The target is a cytochrome C biogenesis protein from Betaproteobacteria: MNKLLMVMTTFPDAAKAQVAAEGIVAQRLGACVKQLAPCTSIYRWESNVESTQEVPLLIATSAACYAALEQYILTQHPYQVPEIVAWPLERALPAYADWVIQEAGGVSNV

The starting binder is a 123-residue nanobody (VHH): AVQLQASGGGFVQPGGSLRLSCAASGFSISTYSMGWFRQAPGKEREFVSAISKNGGITYYADSVKGRFTISRDNSKNTVYLQMNSLRAEDTATYYCAASRGRRLDVEEDYEYWGQGTQVTVSS

Computed backbone of the complex, before any changes:
């Protein structure tokens, strides 16, 4: 069975996040992209602790699509070091899993 | 003293090409992201392109994507902007800049600035 992934990335504003989300679905790099509410990110950068507002995207995709998805996000991302992380979905409703595989660059099933 | 020296501007016809250079002195660009901004007369300065400090990420404004290519040569302490398929609306003073900030397209994150080089695209 093809492995499902949840991928997270964060953008500096909602407009950039939305453009990326729409492109991801349009190019079949993910089945669904959730654009979440803004969050506050606290991190260290160049020896300073920073606090900024970011907009997370959660992307349901397949392991087969991940490399292409990552490359697409890189073309859309204005950060020097974009956050792009993924984790496997251990369990999923079978119909949902099939739909994700189909929409994220998977073979169109009979 | 820290200096960014931009050069390579000039007059060119629409559809033409130019290659801009930005040579740094007084610091090493190897620990900086490098960017290009431009300002046409009567307009605000706008982001054009940037490249991360290790060269792994390049980012472009939509108006130049596909026509301009940013690159860096850390051994020469220099960043470049190859501009192809130039249009009248590309006419501006082009500024190179250096940043340690996380965001590549935010002008306020850039701490060192060159004096600029003029690009004029006209028939």
């Amino acid at each position: 069975m093809n492995k499902l992934l949840m991928v997270m990335t964060t953008f500096p504003d909602a407009a950039k996040a939305q453009v990326a989300a729409e492109g991801i679905v349009a190019q079949r790099l993910g089945a669904c992209v959730k654009q979440l509410a803004p969050c506050t990110s606290i991190y260290r950068w160049e020896s300073n602790v920073e606090s900024t507002q970011e907009v997370p995207l959660l992307i349901a995709t397949s392991a087969a699509c991940y490399a292409a998805l990552e490359q697409y996000i890189l073309t859309q991302h204005p950060y020097q070091v974009p956050e792009i992380v993924a984790w496997p979905l251990e369990r999923a409703l079978p119909a949902y899993a099939d739909w994700v595989i189909q929409e994220a660059g998977g073979v169109s099933n009979v | 003293a820290v200096q960014l020296q931009a050069s390579g501007g000039g007059f060119v016809q629409p559809g033409g090409s130019l290659r801009l250079s930005c040579a740094a002195s007084g610091f090493s660009i190897s620990t900086y992201s490098m960017g290009w901004f431009r300002q046409a007369p009567g307009k605000e300065r706008e982001f054009v392109s940037a490249i991360s400090k290790n060269g792994g990420i390049t980012y472009y404004a939509d108006s130049v994507k596909g026509r301009f290519t940013i690159s860096r040569d850390n051994s020469k302490n220099t960043v470049y902007l190859q501009m192809n398929s130039l249009r009248a609306e590309d006419t501006a003073t082009y500024y190179c800049a250096a940043s340690r900030g996380r965001r590549l397209d935010v002008e306020e994150d850039y701490e060192y600035w060159g004096q600029g080089t003029q690009v004029t695209v006209s028939s």

The site centers on a target loop running from H77 to P82. Around it lie helix residues K16, L74, T75 and Q76, strand residues Y43, W45, T52 and E54, and E46 in another loop. Numbering is sequential along each chain, with no antibody scheme applied.

Nothing here rests on a binding experiment: every structure and outcome is predicted. Each round makes one or more swaps in the best binder so far, called the baseline.

## Round 1: S52N and I57K

In the binder's CDR2, S52 rests against target Q80, and I57 against target L74 and P82. Would S52N and I57K together give a firmer hold?

Result: Yes, the predicted hold is firmer, and both swaps enter the baseline. The new residues keep the old contacts, and K57 adds hydrogen bonds to the backbone of target H77 and Y79. Lysine plausibly suits this spot because its carbon chain packs while its amine reaches backbone carbonyls, but neither swap can be credited alone.

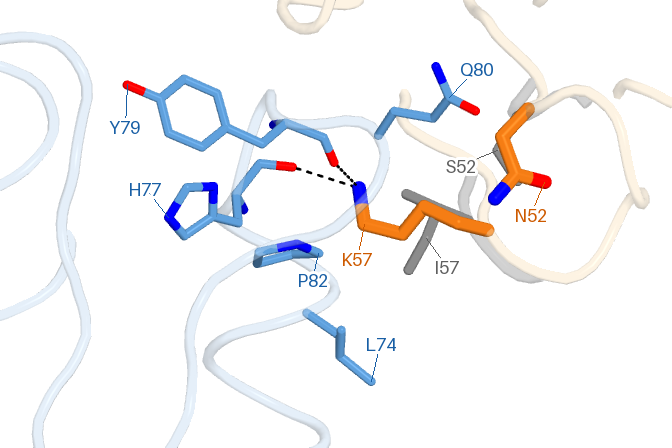
S52N and I57K beside target L74, H77, Y79, Q80 and P82, with old side chains gray, new ones orange and target residues blue. Here and below, any dashes link polar atoms that lie close in one sampled model; the discussion ignores those that don't recur across predictions.

## Round 2: L104F

L104 in CDR3 nestles against target P78, Y79 and Q80, and its backbone hydrogen-bonds to that of P78. Does L104F help or hurt?

Result: It hurts predicted binding. Phenylalanine keeps the same partners, so the contacts don't explain the loss. A rigid ring may simply fit less comfortably.

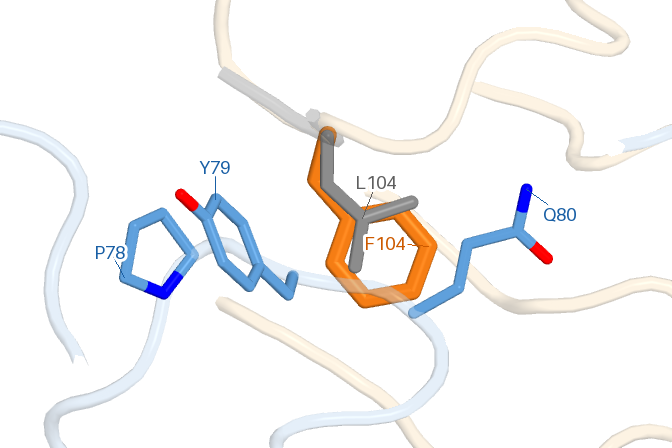
L104F with target P78, Y79 and Q80.

## Round 3: G101L

G101 in CDR3 hydrogen-bonds through its backbone to target Q80. What is the verdict on G101L?

Result: Strongly detrimental in the prediction. The hydrogen bond survives, leaving the cause unclear. The loop may need glycine's small size or its unusual backbone freedom.

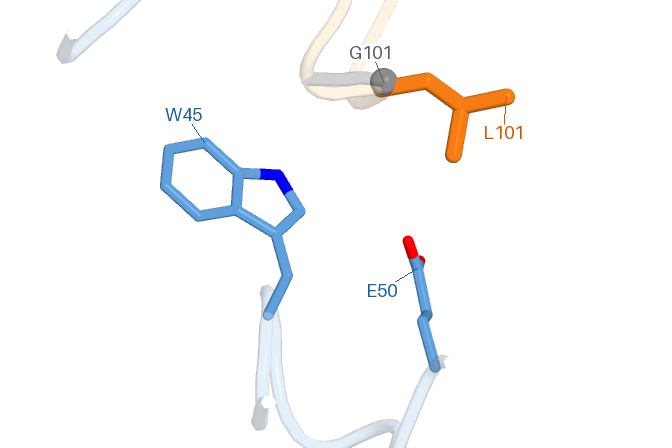
G101L with target W45 and E50.

## Round 4: Y59Q and L104R

Y59 in CDR2 lies against target Q76, H77 and P78, while binder L104 covers target P78 through Q80. Can Y59Q with L104R be regarded as beneficial?

Result: No, the pair is predicted to be very detrimental, and the binder cannot be placed reliably. Both swaps trade packing surface for flexible polar groups, though this round cannot divide the blame.

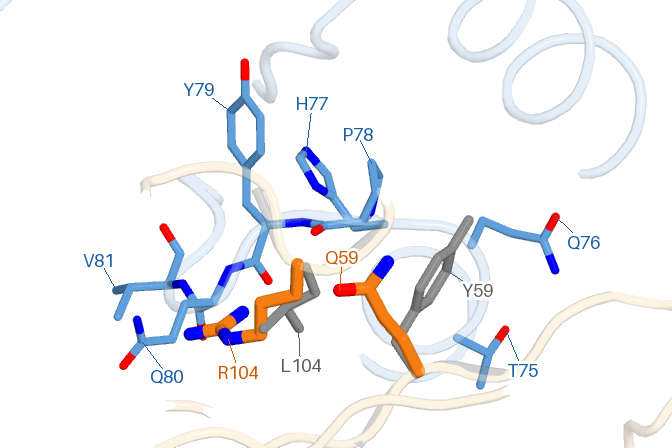
Y59Q and L104R laid onto the earlier design's pose, with target T75 through V81.

## Round 5: S33A

S33 in CDR1 makes a hydrogen bond to target Q80. Would the binder grip more firmly with S33A?

Result: Yes, the modelled grip is firmer, and S33A joins the baseline. Alanine packs against Q80 instead, binder K57 gains packing with target H77, and framework residue K65 loses its hydrogen bond to the target's T75 backbone. Perhaps serine's bond does not repay the cost of taking its hydroxyl out of water.

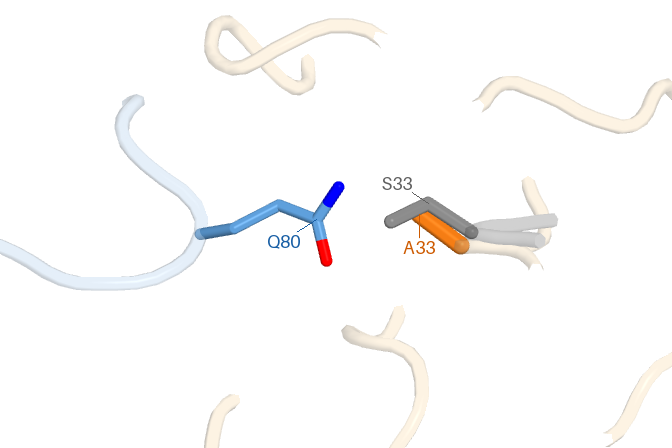
S33A beside target Q80.

## Round 6: Y59T

The ring of binder Y59 spans target Q76, H77 and P78. Does the smaller hydroxyl-bearing side chain of Y59T help or hurt?

Result: It hurts computed binding badly. Threonine only grazes target H77, and binder K57 loses its hydrogen bond to the target's Y79 backbone. Threonine seems too short to replace the ring.

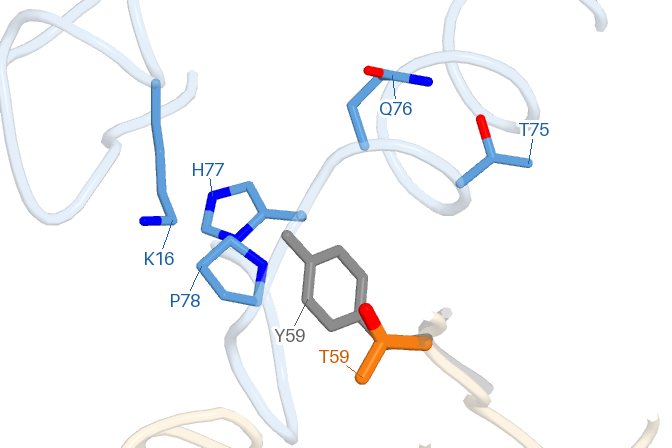
Y59T with target K16 and T75 through P78.

## Round 7: L104W

Binder L104 sits against target P78, Y79 and Q80. What is the verdict on enlarging it with L104W?

Result: Highly detrimental to predicted binding. No dependable bound arrangement emerges, which suggests that tryptophan's double ring is too bulky here.

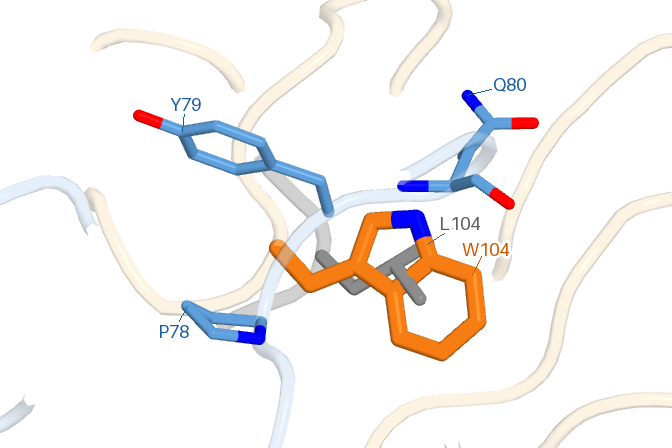
L104W beside target P78, Y79 and Q80.

## Round 8: R102A

R102 in CDR3 lies against target Y43, W45 and Y79, hydrogen-bonds to Y43 and forms a salt bridge with target E54. Its backbone also pairs with that of target Q80. Can R102A count as beneficial?

Result: No, predicted binding is far worse, and the binder's position becomes uncertain. Alanine can neither reach the aromatic rings nor balance E54's negative charge, which likely explains the drop.

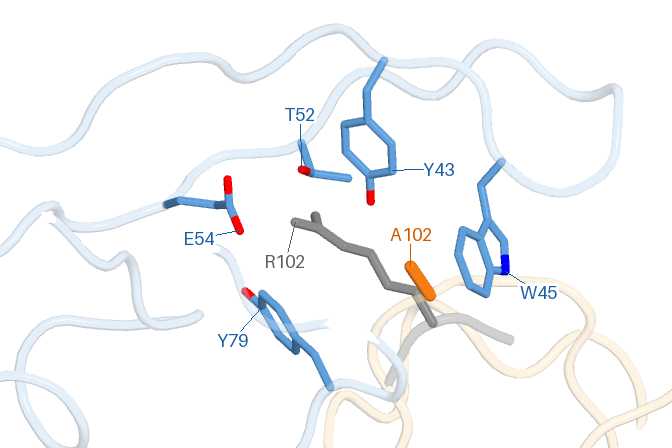
R102A with target Y43, W45, T52, E54 and Y79.

## Round 9: D105S

D105 in CDR3 forms a salt bridge with target K16. Would D105S tighten the hold?

Result: No, the expected hold is much weaker, with no trustworthy model of the complex. Serine is polar but uncharged, so the lost attraction to lysine is the probable cause.

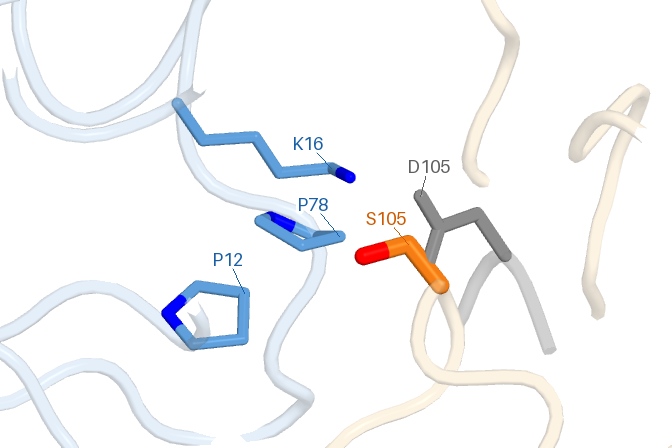
D105S with target P12, K16 and P78.

## Round 10: L104Q and D105A

These CDR3 neighbors do different jobs: L104 contacts target P78 through Q80, and D105 pairs with target K16. Do L104Q and D105A together help or hurt?

Result: They hurt predicted binding severely, leaving no clear binding mode. Losing the nonpolar side chain, the charge or both could be responsible.

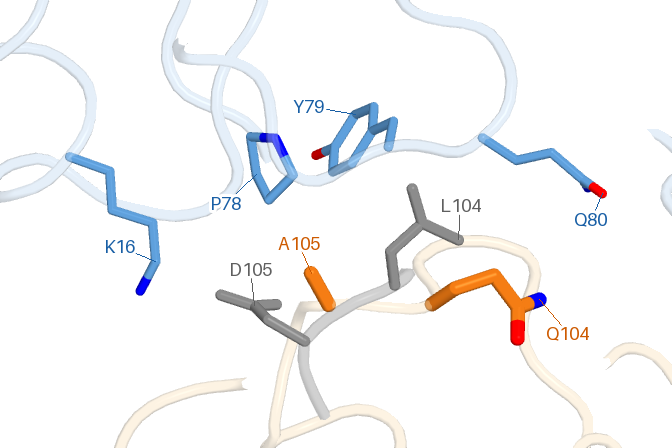
L104Q and D105A with target K16, P78, Y79 and Q80.

## Round 11: R100M

R100 in CDR3 leans on target E46, and its backbone hydrogen-bonds to target W45. What is the verdict on R100M?

Result: Very detrimental, as computed. Methionine keeps the backbone bond but loses E46, and a hydrogen bond from binder N52 to the target's Q80 backbone disappears. Positive charge near the acidic E46 may matter even without a salt bridge.

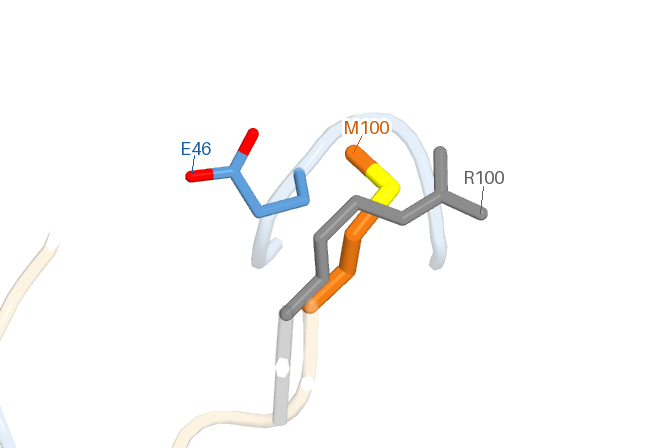
R100M beside target E46.

## Round 12: L104R

Binder L104 offers a nonpolar surface to target P78, Y79 and Q80. Can L104R be considered beneficial on its own?

Result: No, it is predicted to be strongly detrimental, and the complex cannot be modelled with confidence. A long, charged side chain appears to suit this patch poorly, even with binder Y59 intact.

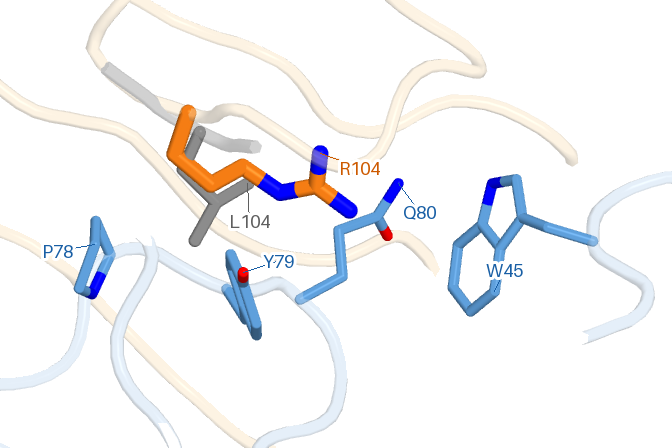
L104R laid onto the earlier design's pose, with target W45, P78, Y79 and Q80.

## Round 13: R103S

R103 in CDR3 rests on target Y79. Would the binder hold on more firmly with R103S?

Result: Yes, predicted binding is firmer, and R103S is carried into the baseline. Serine still touches Y79, so the contacts offer no clear reason. Shedding a long, flexible side chain whose charge has no partner on the target may lower the cost of binding.

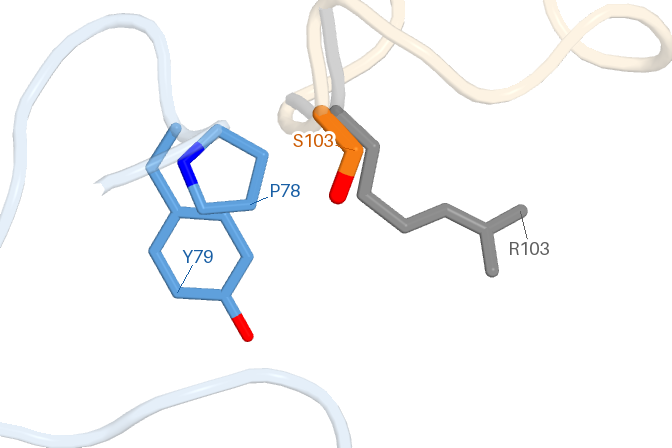
R103S with target P78 and Y79.

## Round 14: Y59I

Binder Y59 presents an aromatic surface to target Q76, H77 and P78. Does the nonaromatic, hydrophobic Y59I help or hurt?

Result: It hurts modelled binding. Isoleucine merely brushes target L74, T75, H77 and P78, although binder K57 gains packing against target Y79. A branched chain apparently cannot match the broad, flat ring.

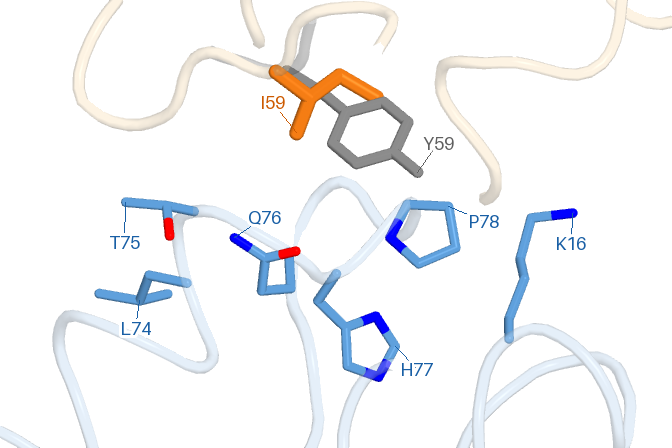
Y59I with target K16 and L74 through P78.

## Round 15: Y59D

Binder Y59 covers target Q76 through P78 with an uncharged side chain. What is the verdict on the acidic Y59D?

Result: Heavily detrimental in the prediction. Aspartate scarcely reaches target H77 and P78. Binder A33 also loses its packing with Q80, K57 its bond to the Y79 backbone, and L104 its packing with P78. The tyrosine may therefore help seat the wider interface.

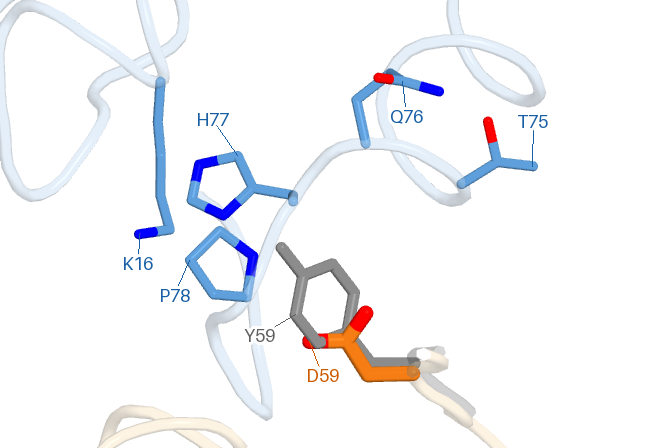
Y59D with target K16 and T75 through P78.

## Round 16: L104I

Binder L104 touches target P78, Y79 and Q80. Can L104I, which keeps the size and moves the branch point, be regarded as beneficial?

Result: No, computed binding is far worse. The backbone bond to target P78 remains, but isoleucine packs only against Q80. Branching nearer the backbone seems to put its bulk out of reach of P78 and Y79.

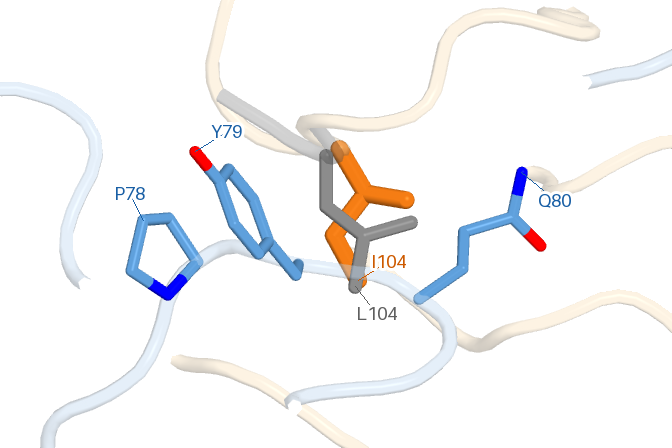
L104I with target P78, Y79 and Q80.

## Round 17: L104S

Binder L104 combines a backbone bond to target P78 with packing along P78 to Q80. Would the small, polar L104S give a firmer grip?

Result: No, the predicted grip is much looser, and no convincing placement is found. Serine probably offers too little surface to fill leucine's place.

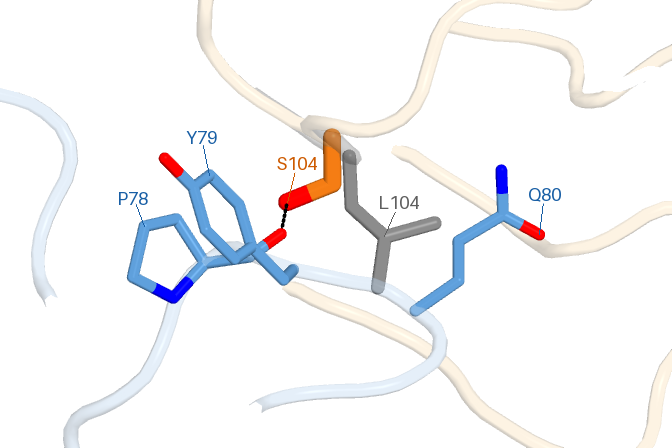
L104S beside target P78, Y79 and Q80.

## Round 18: R102G

The side chain of binder R102 engages target Y43, W45, E54 and Y79, while its backbone bonds to Q80. Does R102G help or hurt?

Result: It greatly hurts predicted binding, and the bound geometry is unresolved. Glycine, like alanine, could in principle keep the backbone bond, so both results point to the arginine side chain.

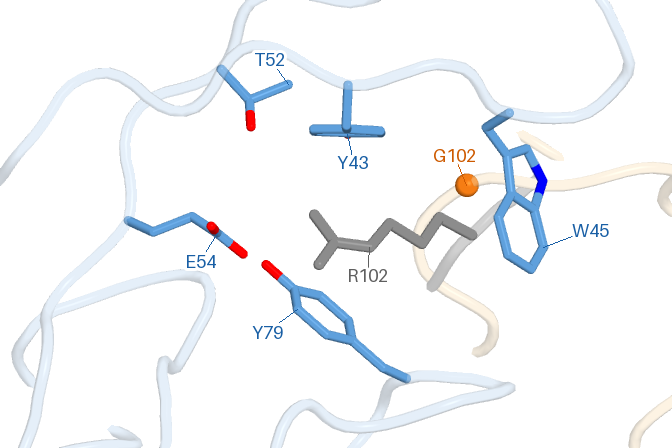
R102G laid onto the earlier design's pose, with target Y43, W45, T52, E54 and Y79.

## Round 19: L104F

Binder L104 still meets target P78, Y79 and Q80, but the baseline has gained S33A and R103S since round 2. What is the verdict on L104F in this setting?

Result: Detrimental to predicted binding again. Phenylalanine keeps the backbone bond to P78 but packs only against Y79 and Q80, and binder A33 and N52 lose their contacts with Q80. An awkward fit for the ring would account for both rounds.

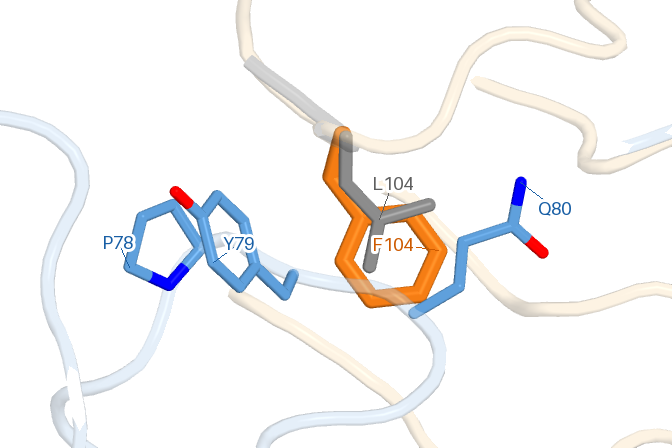
L104F beside target P78, Y79 and Q80.

## What this target wants

The best design carries S33A, S52N, I57K and R103S. It is predicted to bind far better than the start, and its interface is modelled with confidence.

Its sequence is: AVQLQASGGGFVQPGGSLRLSCAASGFSISTYAMGWFRQAPGKEREFVSAINKNGGKTYYADSVKGRFTISRDNSKNTVYLQMNSLRAEDTATYYCAASRGRSLDVEEDYEYWGQGTQVTVSS

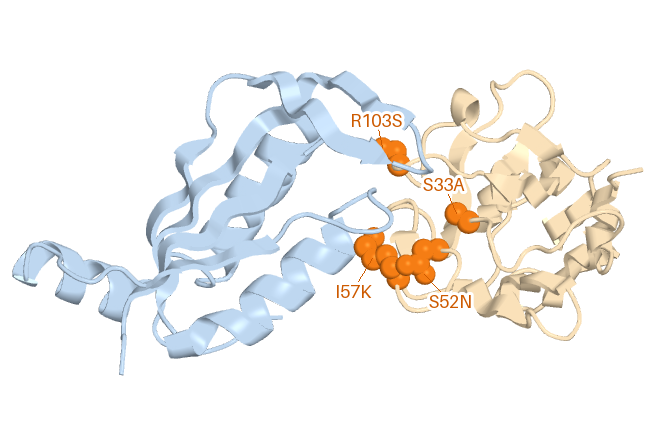
The whole final complex, with the target pale blue, the binder pale orange and side chains that differ from the start as orange spheres.

The predictions favor a binder whose CDR2 and CDR3 fit closely around the target loop from H77 to P82. In CDR3, they favor arginine at 102 among the target's aromatic rings and E54, aspartate at 105 opposite target K16, arginine at 100 beside target E46, and glycine at 101. Position 104 appears to need leucine's particular shape: phenylalanine does worse, and isoleucine, tryptophan, serine and arginine do far worse.

In CDR2, the predictions prefer tyrosine's ring at 59 over shorter or branched side chains, along with the pairing of N52 and K57, both of which hydrogen-bond to the target backbone in the final model. Small residues are favored at binder positions 33 and 103, where alanine and serine suffice to touch target Q80 and Y79, respectively.

The changes to avoid, by these predictions, are removing charge at binder positions 100, 102 or 105, adding bulk at 101, and reshaping the side chains at 59 or 104, even when the replacement is hydrophobic.